The target is a bacterial HEPN domain-containing protein.

Target sequence: MTNNAIIIGSLSMDLKRVALGYHRGSENMARRFAQEAIKRKEEIKISEVKPYLKKFIKSLPKMLSQEDKQKLAEDALTYSVIFQNYTTTQFPQD

Starting nanobody (VHH), numbered sequentially along the chain: QVQLQESGGGLVQPGGSLRLSCAASGFTSGIDSMSWVRQAPGEGREWVSSISGRTRSRYYADSVKGRFTIARDNVKNTLYLLMDSLKSDDTAVYYCARYDFETFRFSWGQGTQVTVSS

Predicted starting complex, target first:
């Protein structure tokens, strides 16, 4: 597993927590994990990721700054699934 | 338990079109994300497209953007993938997947074969 794979897997988990936080009305938790996701995004060696993922990495801050928190929760969940799929060779698992 | 069943695969000529369907049963409440993922022989799984449940944001891999359209019908609980301008590189088993927000679990179907003859 590459360093990018570890970082992107952790980013996926941050985004699941963002989605959960906004869905349950725990906005402080959601904002904390959104900040963590932005920090992890900056650690990715973008030149080493496949092209389709680059656009999701680049658009992450805009997605996380949306005012509609229900839409944000759904988008964060979908981004997390896209990132999780990137880090695994078998999708879906189980 | 959510069960997913794909249909609509088949053999088509290059430049042809297909519509894949994925019927979901065993409803769950809450927010989800649904996706199409494909696997060509001897290759790893490749994400194709995803759609959010309520707001219907649509996302595509670059290799299919402009040619494929993802849609969902929340009344019929059916996910679609409309595939146009098919190429031999699109030959794969196509899987439908649903990610349940509350359980963090994927449900996925058995797959439907798409073959684009060259």
């Amino acid at each position: 597993m590459t360093n990018n794979a570890i970082i992107i897997g952790s980013l996926s988990m941050d985004l699941k927590r963002v989605a959960l936080g906004y869905h349950r009305g725990s906005e402080n938790m959601a904002r904390r994990f959104a900040q963590e996701a932005i920090k992890r995004k900056e650690e990715i060696k973008i030149s080493e990721v496949k092209p389709y993922l680059k656009k999701f990495i680049k658009s992450l801050p805009k997605m996380l700054s949306q005012e509609d928190k229900q839409k944000l929760a759904e988008d964060a969940l979908t981004y997390s699934v896209i990132f999780q799929n990137y880090t695994t060779t078998q999708f879906p698992q189980d | 338990q959510v069960q997913l069943q794909e249909s609509g695969g088949g053999l088509v000529q290059p430049g042809g079109s297909l519509r894949l369907s994925c019927a979901a049963s065993g409803f769950t409440s809450g927010i989800d994300s649904m996706s199409w993922v494909r696997q060509a022989p001897g290759e790893g799984r490749e994400w194709v497209s995803s759609i959010s449940g309520r707001t219907r944001s649509r996302y595509y891999a670059d290799s299919v953007k402009g040619r494929f359209t993802i849609a969902r019908d929340n009344v019929k609980n059916t996910l679609y993938l409309l595939m146009d301008s098919l190429k031999s590189d699109d030959t794969a088993v196509y899987y439908c997947a649903r990610y349940d927000f509350e359980t963090f679990r994927f449900s996925w179907g058995q797959g439907t074969q798409v073959t684009v003859s060259s």

All structures and binding changes described here are computational predictions, not experimental observations.

The binder carrying Ser57→Trp is predicted to underperform the starting design. In CDR2, Ser57 hydrogen-bonds to target Lys71 and Asp75, whereas tryptophan only rests against Lys71. Binder Ser33 also loses its packing with target Thr78. A small hydroxyl seems to suit this charged patch better than a large ring.

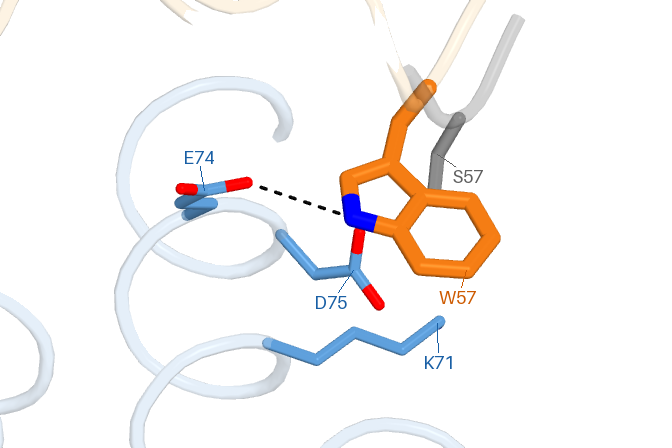
Ser57→Trp, with the old side chain in gray, the new one in orange, and target Lys71, Glu74 and Asp75 in blue. Each close-up shows one of several predicted models, with close polar atoms joined by dashes; a bond that most other predictions lack is treated as absent in the text.

With Ser33→Tyr and Ser52→Ala, the mutant is expected to bind far more weakly than the starting design. Ser33 in CDR1 hydrogen-bonds to target Thr78, while Ser52 in CDR2 only grazes target Glu74, Asp75 and Thr78. The mutant cannot be placed reliably on the target. Crowding by tyrosine is plausible, but the two effects are not separated.

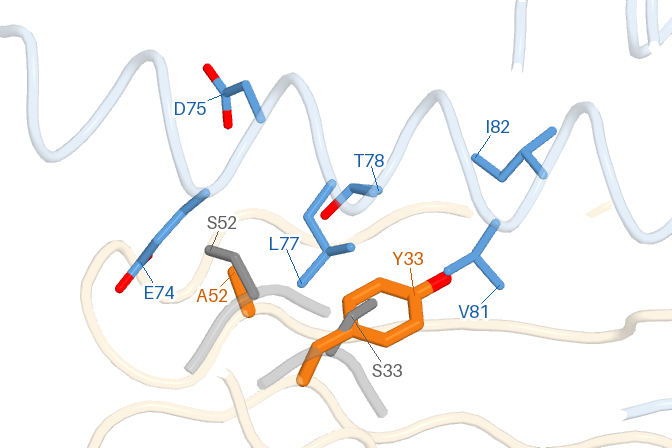
Ser33→Tyr and Ser52→Ala near target Glu74, Asp75, Thr78 and Val81.

On introducing Gly53→His and Phe106→Trp, predicted binding improves over the starting design. Phe106 in CDR3 lies against target Val81 and Phe91. Tryptophan keeps Val81 and exchanges Phe91 for Gln84, adding a hydrogen bond that its indole NH could donate. Binder residue 53 makes only marginal contact with target Glu74 either way. The contacts point to tryptophan, although neither mutation is tested alone. Both are carried forward.

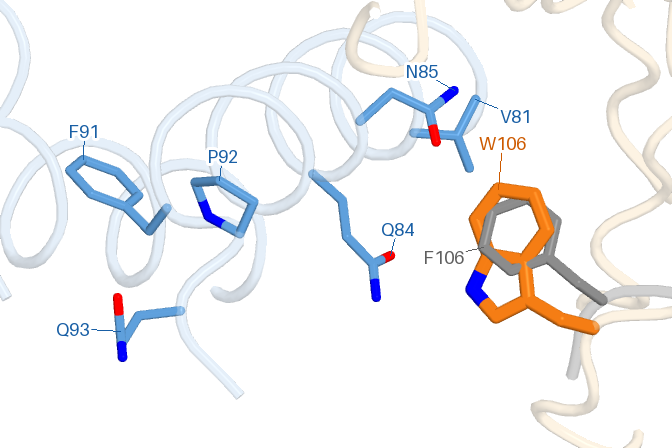
Phe106→Trp near target Val81, Gln84 and Phe91.

The effect of His53→Thr with Trp106→Leu is a large reduction in modelled binding relative to the best design so far. Leucine gives up the packing on target Val81 and the hydrogen bond to Gln84, which it scarcely reaches. Threonine, like histidine, only brushes target Glu74. Nearby, binder Arg54 and Arg56 lose their salt bridges to target Glu74 and Asp68, although other CDR2 hydrogen bonds form. Either mutation may contribute.

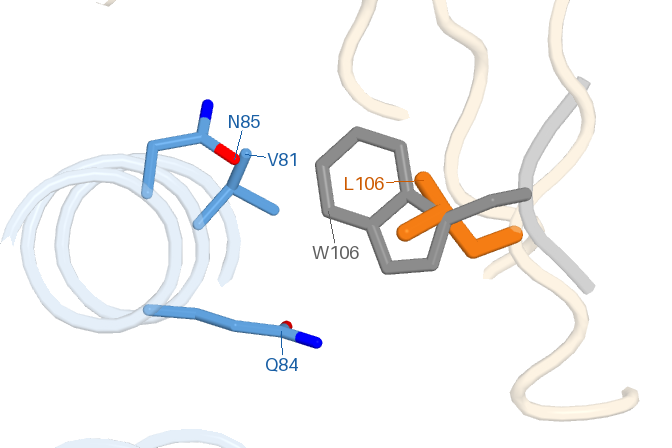
Trp106→Leu beside target Val81, Gln84 and Asn85.

The Tyr59→Pro, Tyr99→Pro mutant looks like a large step backward in predicted binding. Tyr59 contacts target Phe56, Thr78, Tyr79 and Ile82 and hydrogen-bonds to Asp75, while Tyr99 covers target Lys16, Leu77 and Val81. Pro59 holds no stable contact, Pro99 makes only glancing ones, and the binder sits differently. Both ring loss and proline's backbone constraints may be involved.

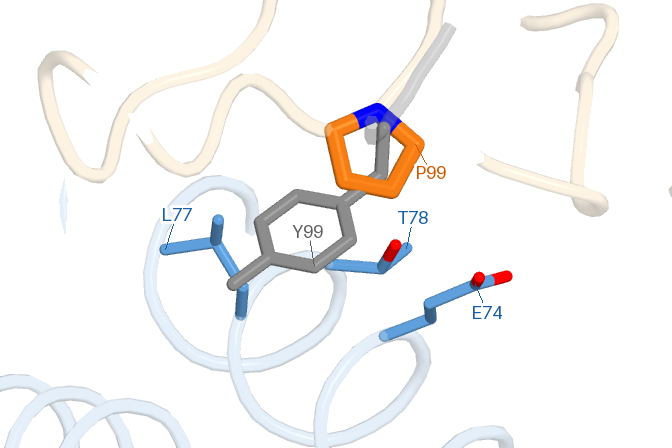
Tyr99→Pro near target Glu74, Leu77 and Thr78, with the earlier binder superimposed on the new pose.

The binder carrying Tyr99→Phe is predicted to underperform the best design so far. Phenylalanine meets the same target residues from CDR3, namely Lys16, Leu77 and Val81. The tyrosine hydroxyl therefore appears useful, though these contacts do not reveal why.

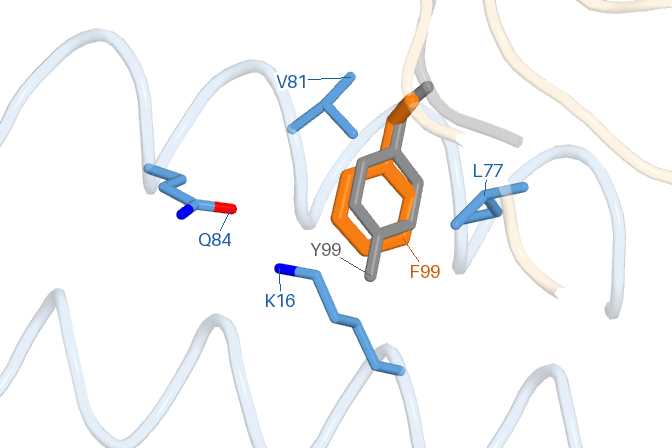
Tyr99→Phe among target Lys16, Leu77, Val81 and Gln84.

With Ser33→Lys, the mutant is expected to bind far more weakly than the best design so far. In that design, Ser33 tucks against target Leu77 and Val81 and hydrogen-bonds to Thr78. With lysine, no dependable binding pose emerges. A long, charged side chain probably fits poorly against this close, largely nonpolar surface.

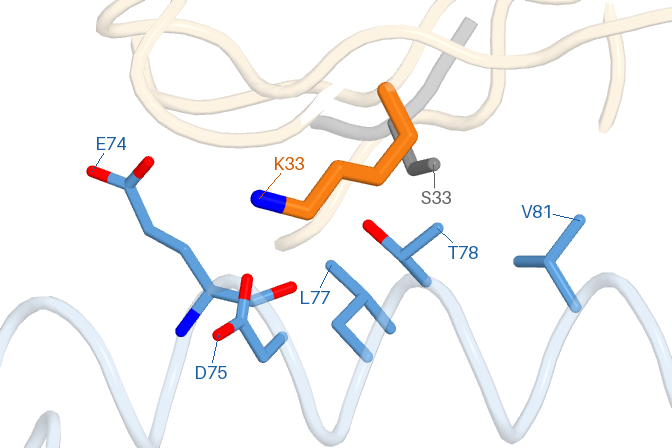
Ser33→Lys near target Leu77, Thr78 and Val81.

On introducing Ser52→Tyr, computed binding deteriorates sharply. The serine lies just within reach of target Glu74, Asp75 and Thr78, and the mutant's placement on the target is uncertain. A residue that makes little contact may still occupy a space too tight for an aromatic ring.

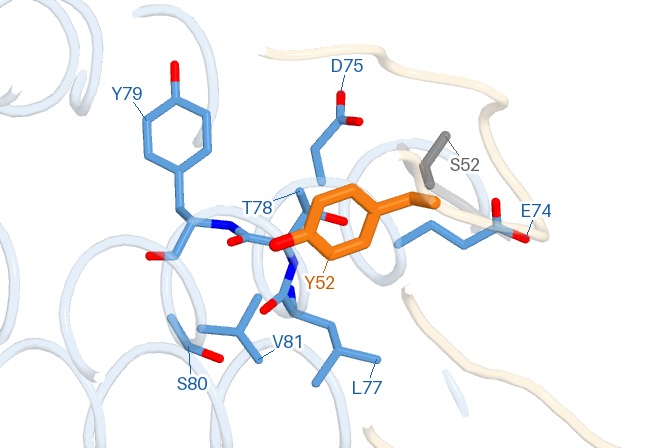
Ser52→Tyr near target Glu74, Asp75 and Thr78, with the mutant superimposed on the earlier design's pose.

The effect of Asp32→Gly is a large drop in predicted binding. Both residues only skim target Leu77, but the salt bridges from binder Arg54 and Arg56 disappear, while binder Ile31 and Thr55 gain packing. Asp32 may act indirectly, supporting a CDR1 shape that flexible glycine does not maintain.

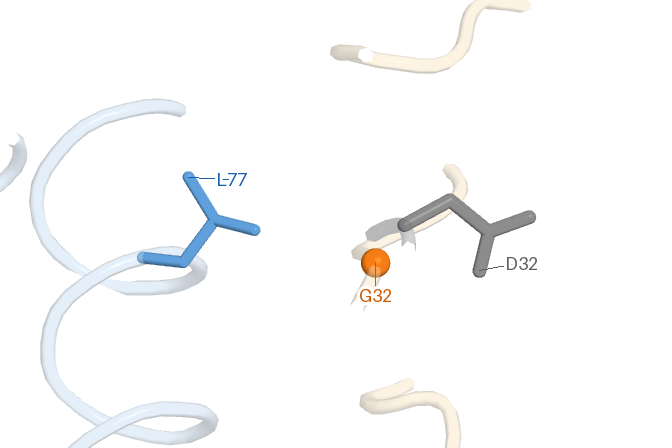
Asp32→Gly beside target Leu77.

The Ile31→Ser mutant looks like a major setback in the model. Ile31 in CDR1 leans on target His23, whereas serine hardly reaches His23 or Glu74. Binder Trp106 also loses its packing and hydrogen bond with target Gln84. Nonpolar bulk at position 31 may help seat the wider interface.

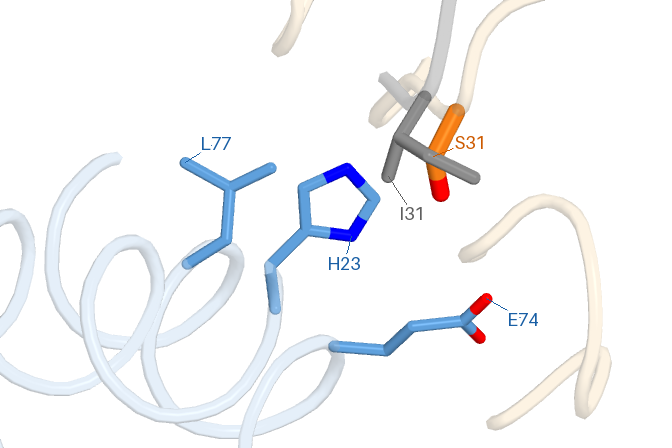
Ile31→Ser near target His23, Glu74 and Leu77.

The binder carrying Ile31→Val and Ser50→Tyr is predicted to fall far short of the best design so far. The original residues contact target His23 and Ile82, respectively, and the mutant has no trustworthy pose for comparison. Valine shortens one side chain and tyrosine greatly enlarges the other, so lost reach, crowding or both could be responsible.

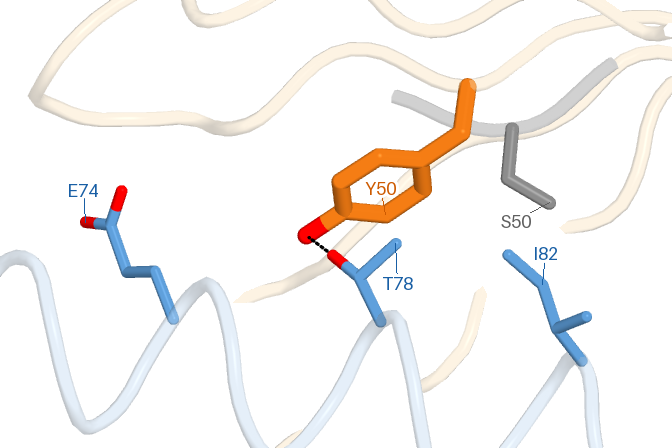
Ser50→Tyr near target Glu74, Thr78 and Ile82.

With Ser33→Thr and Tyr59→Trp, the mutant is expected to bind much more weakly. Threonine preserves the hydrogen bond to target Thr78 but loses Leu77. Tryptophan still meets target Phe56, Thr78 and Tyr79, but lacks the Ile82 contact and the hydrogen bond to Asp75. A larger ring may be no substitute for tyrosine's hydroxyl, although threonine could share responsibility.

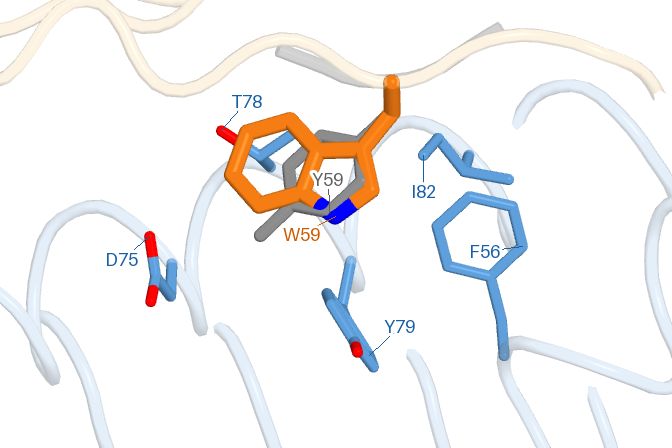
Tyr59→Trp among target Phe56, Asp75, Thr78, Tyr79 and Ile82.

On introducing His53→Tyr, predicted binding deteriorates versus the best design so far. Neither ring makes more than slight contact with target Glu74. Binder Thr55 gains contacts, but binder Arg56 loses its hold on target Asp68 and Lys71, suggesting an indirect cost through rearrangement of CDR2.

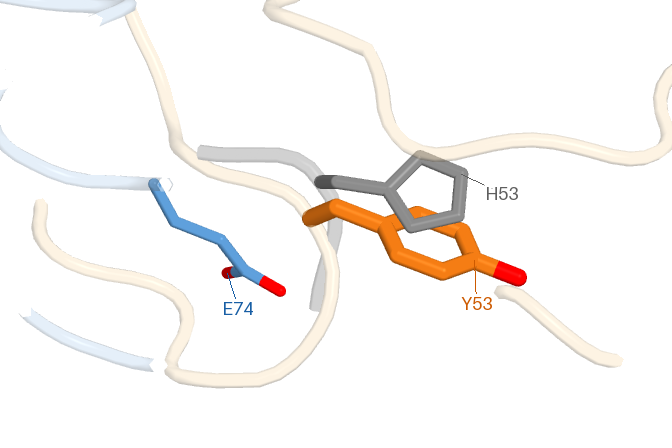
His53→Tyr beside target Glu74.

The effect of Ser33→Trp with Ser50→Gln is a steep fall in computed binding. Together the serines lie against target Leu77, Thr78, Val81 and Ile82, and enlarging both leaves no convincing model of the complex. This is consistent with limited room along that helix, without showing which mutation matters more.

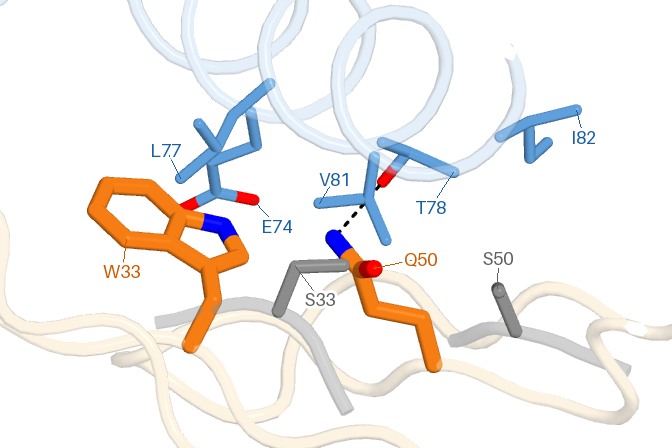
Ser33→Trp and Ser50→Gln near target Leu77, Thr78, Val81 and Ile82.

The Asp32→Val, Tyr99→Leu mutant looks considerably worse in predicted binding. Valine loses even the faint contact with target Leu77, and leucine only grazes the target Lys16, Leu77 and Val81 surface that tyrosine covers. Binder Arg56 also loses its salt bridge. Since other mutations at each position are unfavorable on their own, both may contribute here.

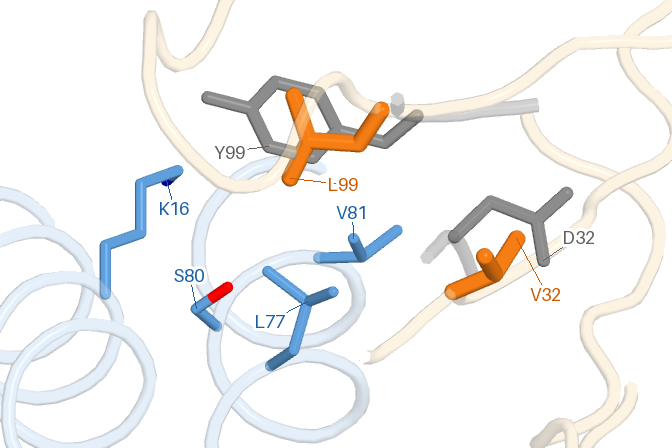
Tyr99→Leu and Asp32→Val near target Lys16, Leu77, Ser80 and Val81.

The binder carrying Arg56→Trp and Glu102→Asn is predicted to roughly match the best design so far. Trp56 gives up the salt bridge to target Asp68 but spreads from Lys71 onto Gln70 and Glu74. Asn102 loses the hydrogen bond to target His23, while binder His53 gains a backbone hydrogen bond with target Glu74. Gains and losses may cancel, and neither mutation is retained.

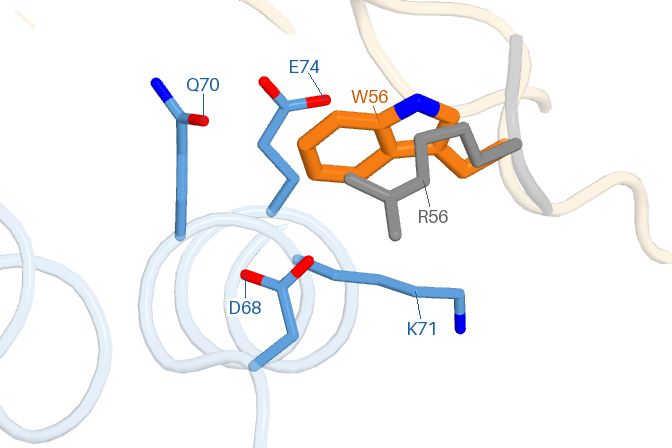
Arg56→Trp near target Asp68, Gln70, Lys71 and Glu74.

With Ser33→Val and Phe101→Leu, the mutant is expected to bind more strongly than the best design so far. Valine forgoes the hydrogen bond to target Thr78 and nestles against Leu77, Thr78 and Val81. Leu101 keeps target Ala19, Leu20 and Leu77 but releases His23, and framework Trp47 gains contacts with target Asn85. Compact aliphatic side chains seem to suit this nonpolar surface, though their separate contributions are unknown. Both are carried forward.

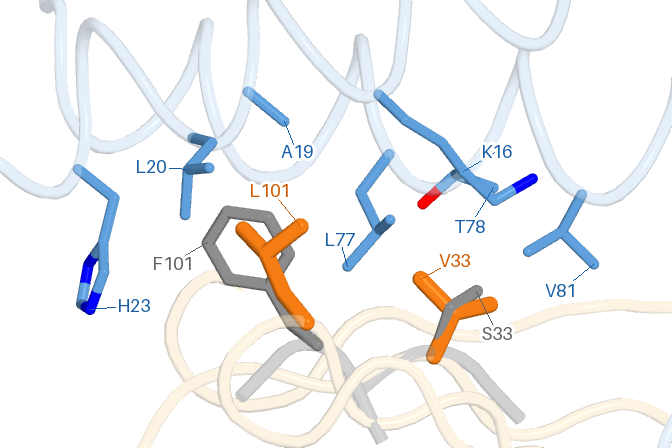
Phe101→Leu and Ser33→Val among target Ala19, Leu20, His23, Leu77, Thr78 and Val81.

On introducing Thr55→Arg, predicted binding improves over the best design so far. Threonine contacts target Lys71 and hydrogen-bonds to Glu74, whereas arginine only brushes Glu74, so its own contacts do not explain the gain. The benefit may come through its neighbors: binder Arg54 regains packing with target Glu74, and binder Arg56 engages target Asp68 and Lys71, although binder Trp47 releases target Asn85. The mutation is kept.

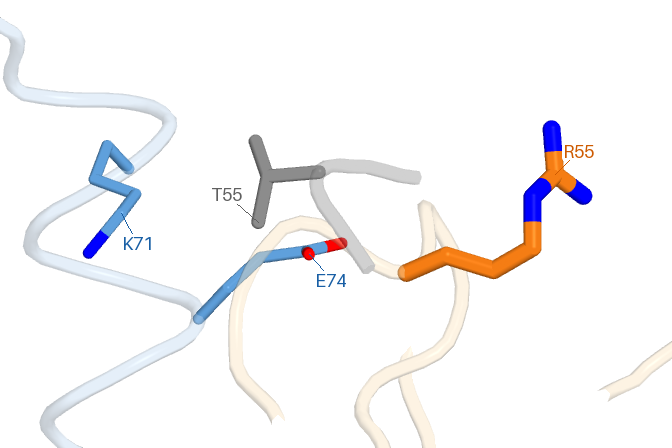
Thr55→Arg beside target Lys71 and Glu74.

The best design overall combines Ser33→Val, Gly53→His, Thr55→Arg, Phe101→Leu and Phe106→Trp. It is predicted to bind far better than the starting design, with a confidently modelled interface.

Final sequence: QVQLQESGGGLVQPGGSLRLSCAASGFTSGIDVMSWVRQAPGEGREWVSSISHRRRSRYYADSVKGRFTIARDNVKNTLYLLMDSLKSDDTAVYYCARYDLETFRWSWGQGTQVTVSS

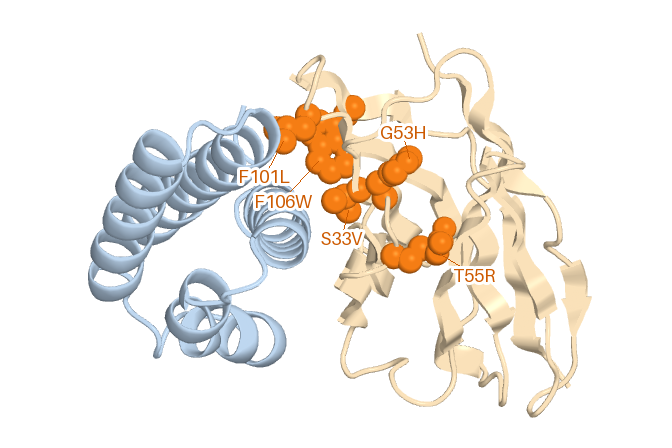
The final complex, with the target in pale blue, the binder in pale orange and the side chains that differ from the start as orange spheres.

The predictions favor a binder that covers the target's nonpolar helical surface with closely fitted side chains. Around target Leu20, Leu77 and Val81, these are valine at binder position 33, tyrosine at 99 and leucine at 101, with tryptophan at 106 adding a hydrogen bond to target Gln84. The preferences for Val33, Leu101 and Trp106 rest on paired mutations. Binder Ile31 covers target His23, and binder Trp47 and Tyr59 cover target Phe56 and Ile82, with the tyrosine also hydrogen-bonding to Asp75.

Along the polar stretch from target Asp68 to Asp75, the predictions favor a CDR2 with small hydroxyl side chains at 52 and 57, histidine over tyrosine at 53, and arginines at 54 to 56, although tryptophan at 56 is tolerated alongside Asn102. They disfavor large side chains at binder positions 33, 52 and 57, and possibly 50, as well as replacing Tyr59 or Tyr99, shrinking Ile31 to serine, or putting glycine in place of Asp32, even though that residue makes almost no contact.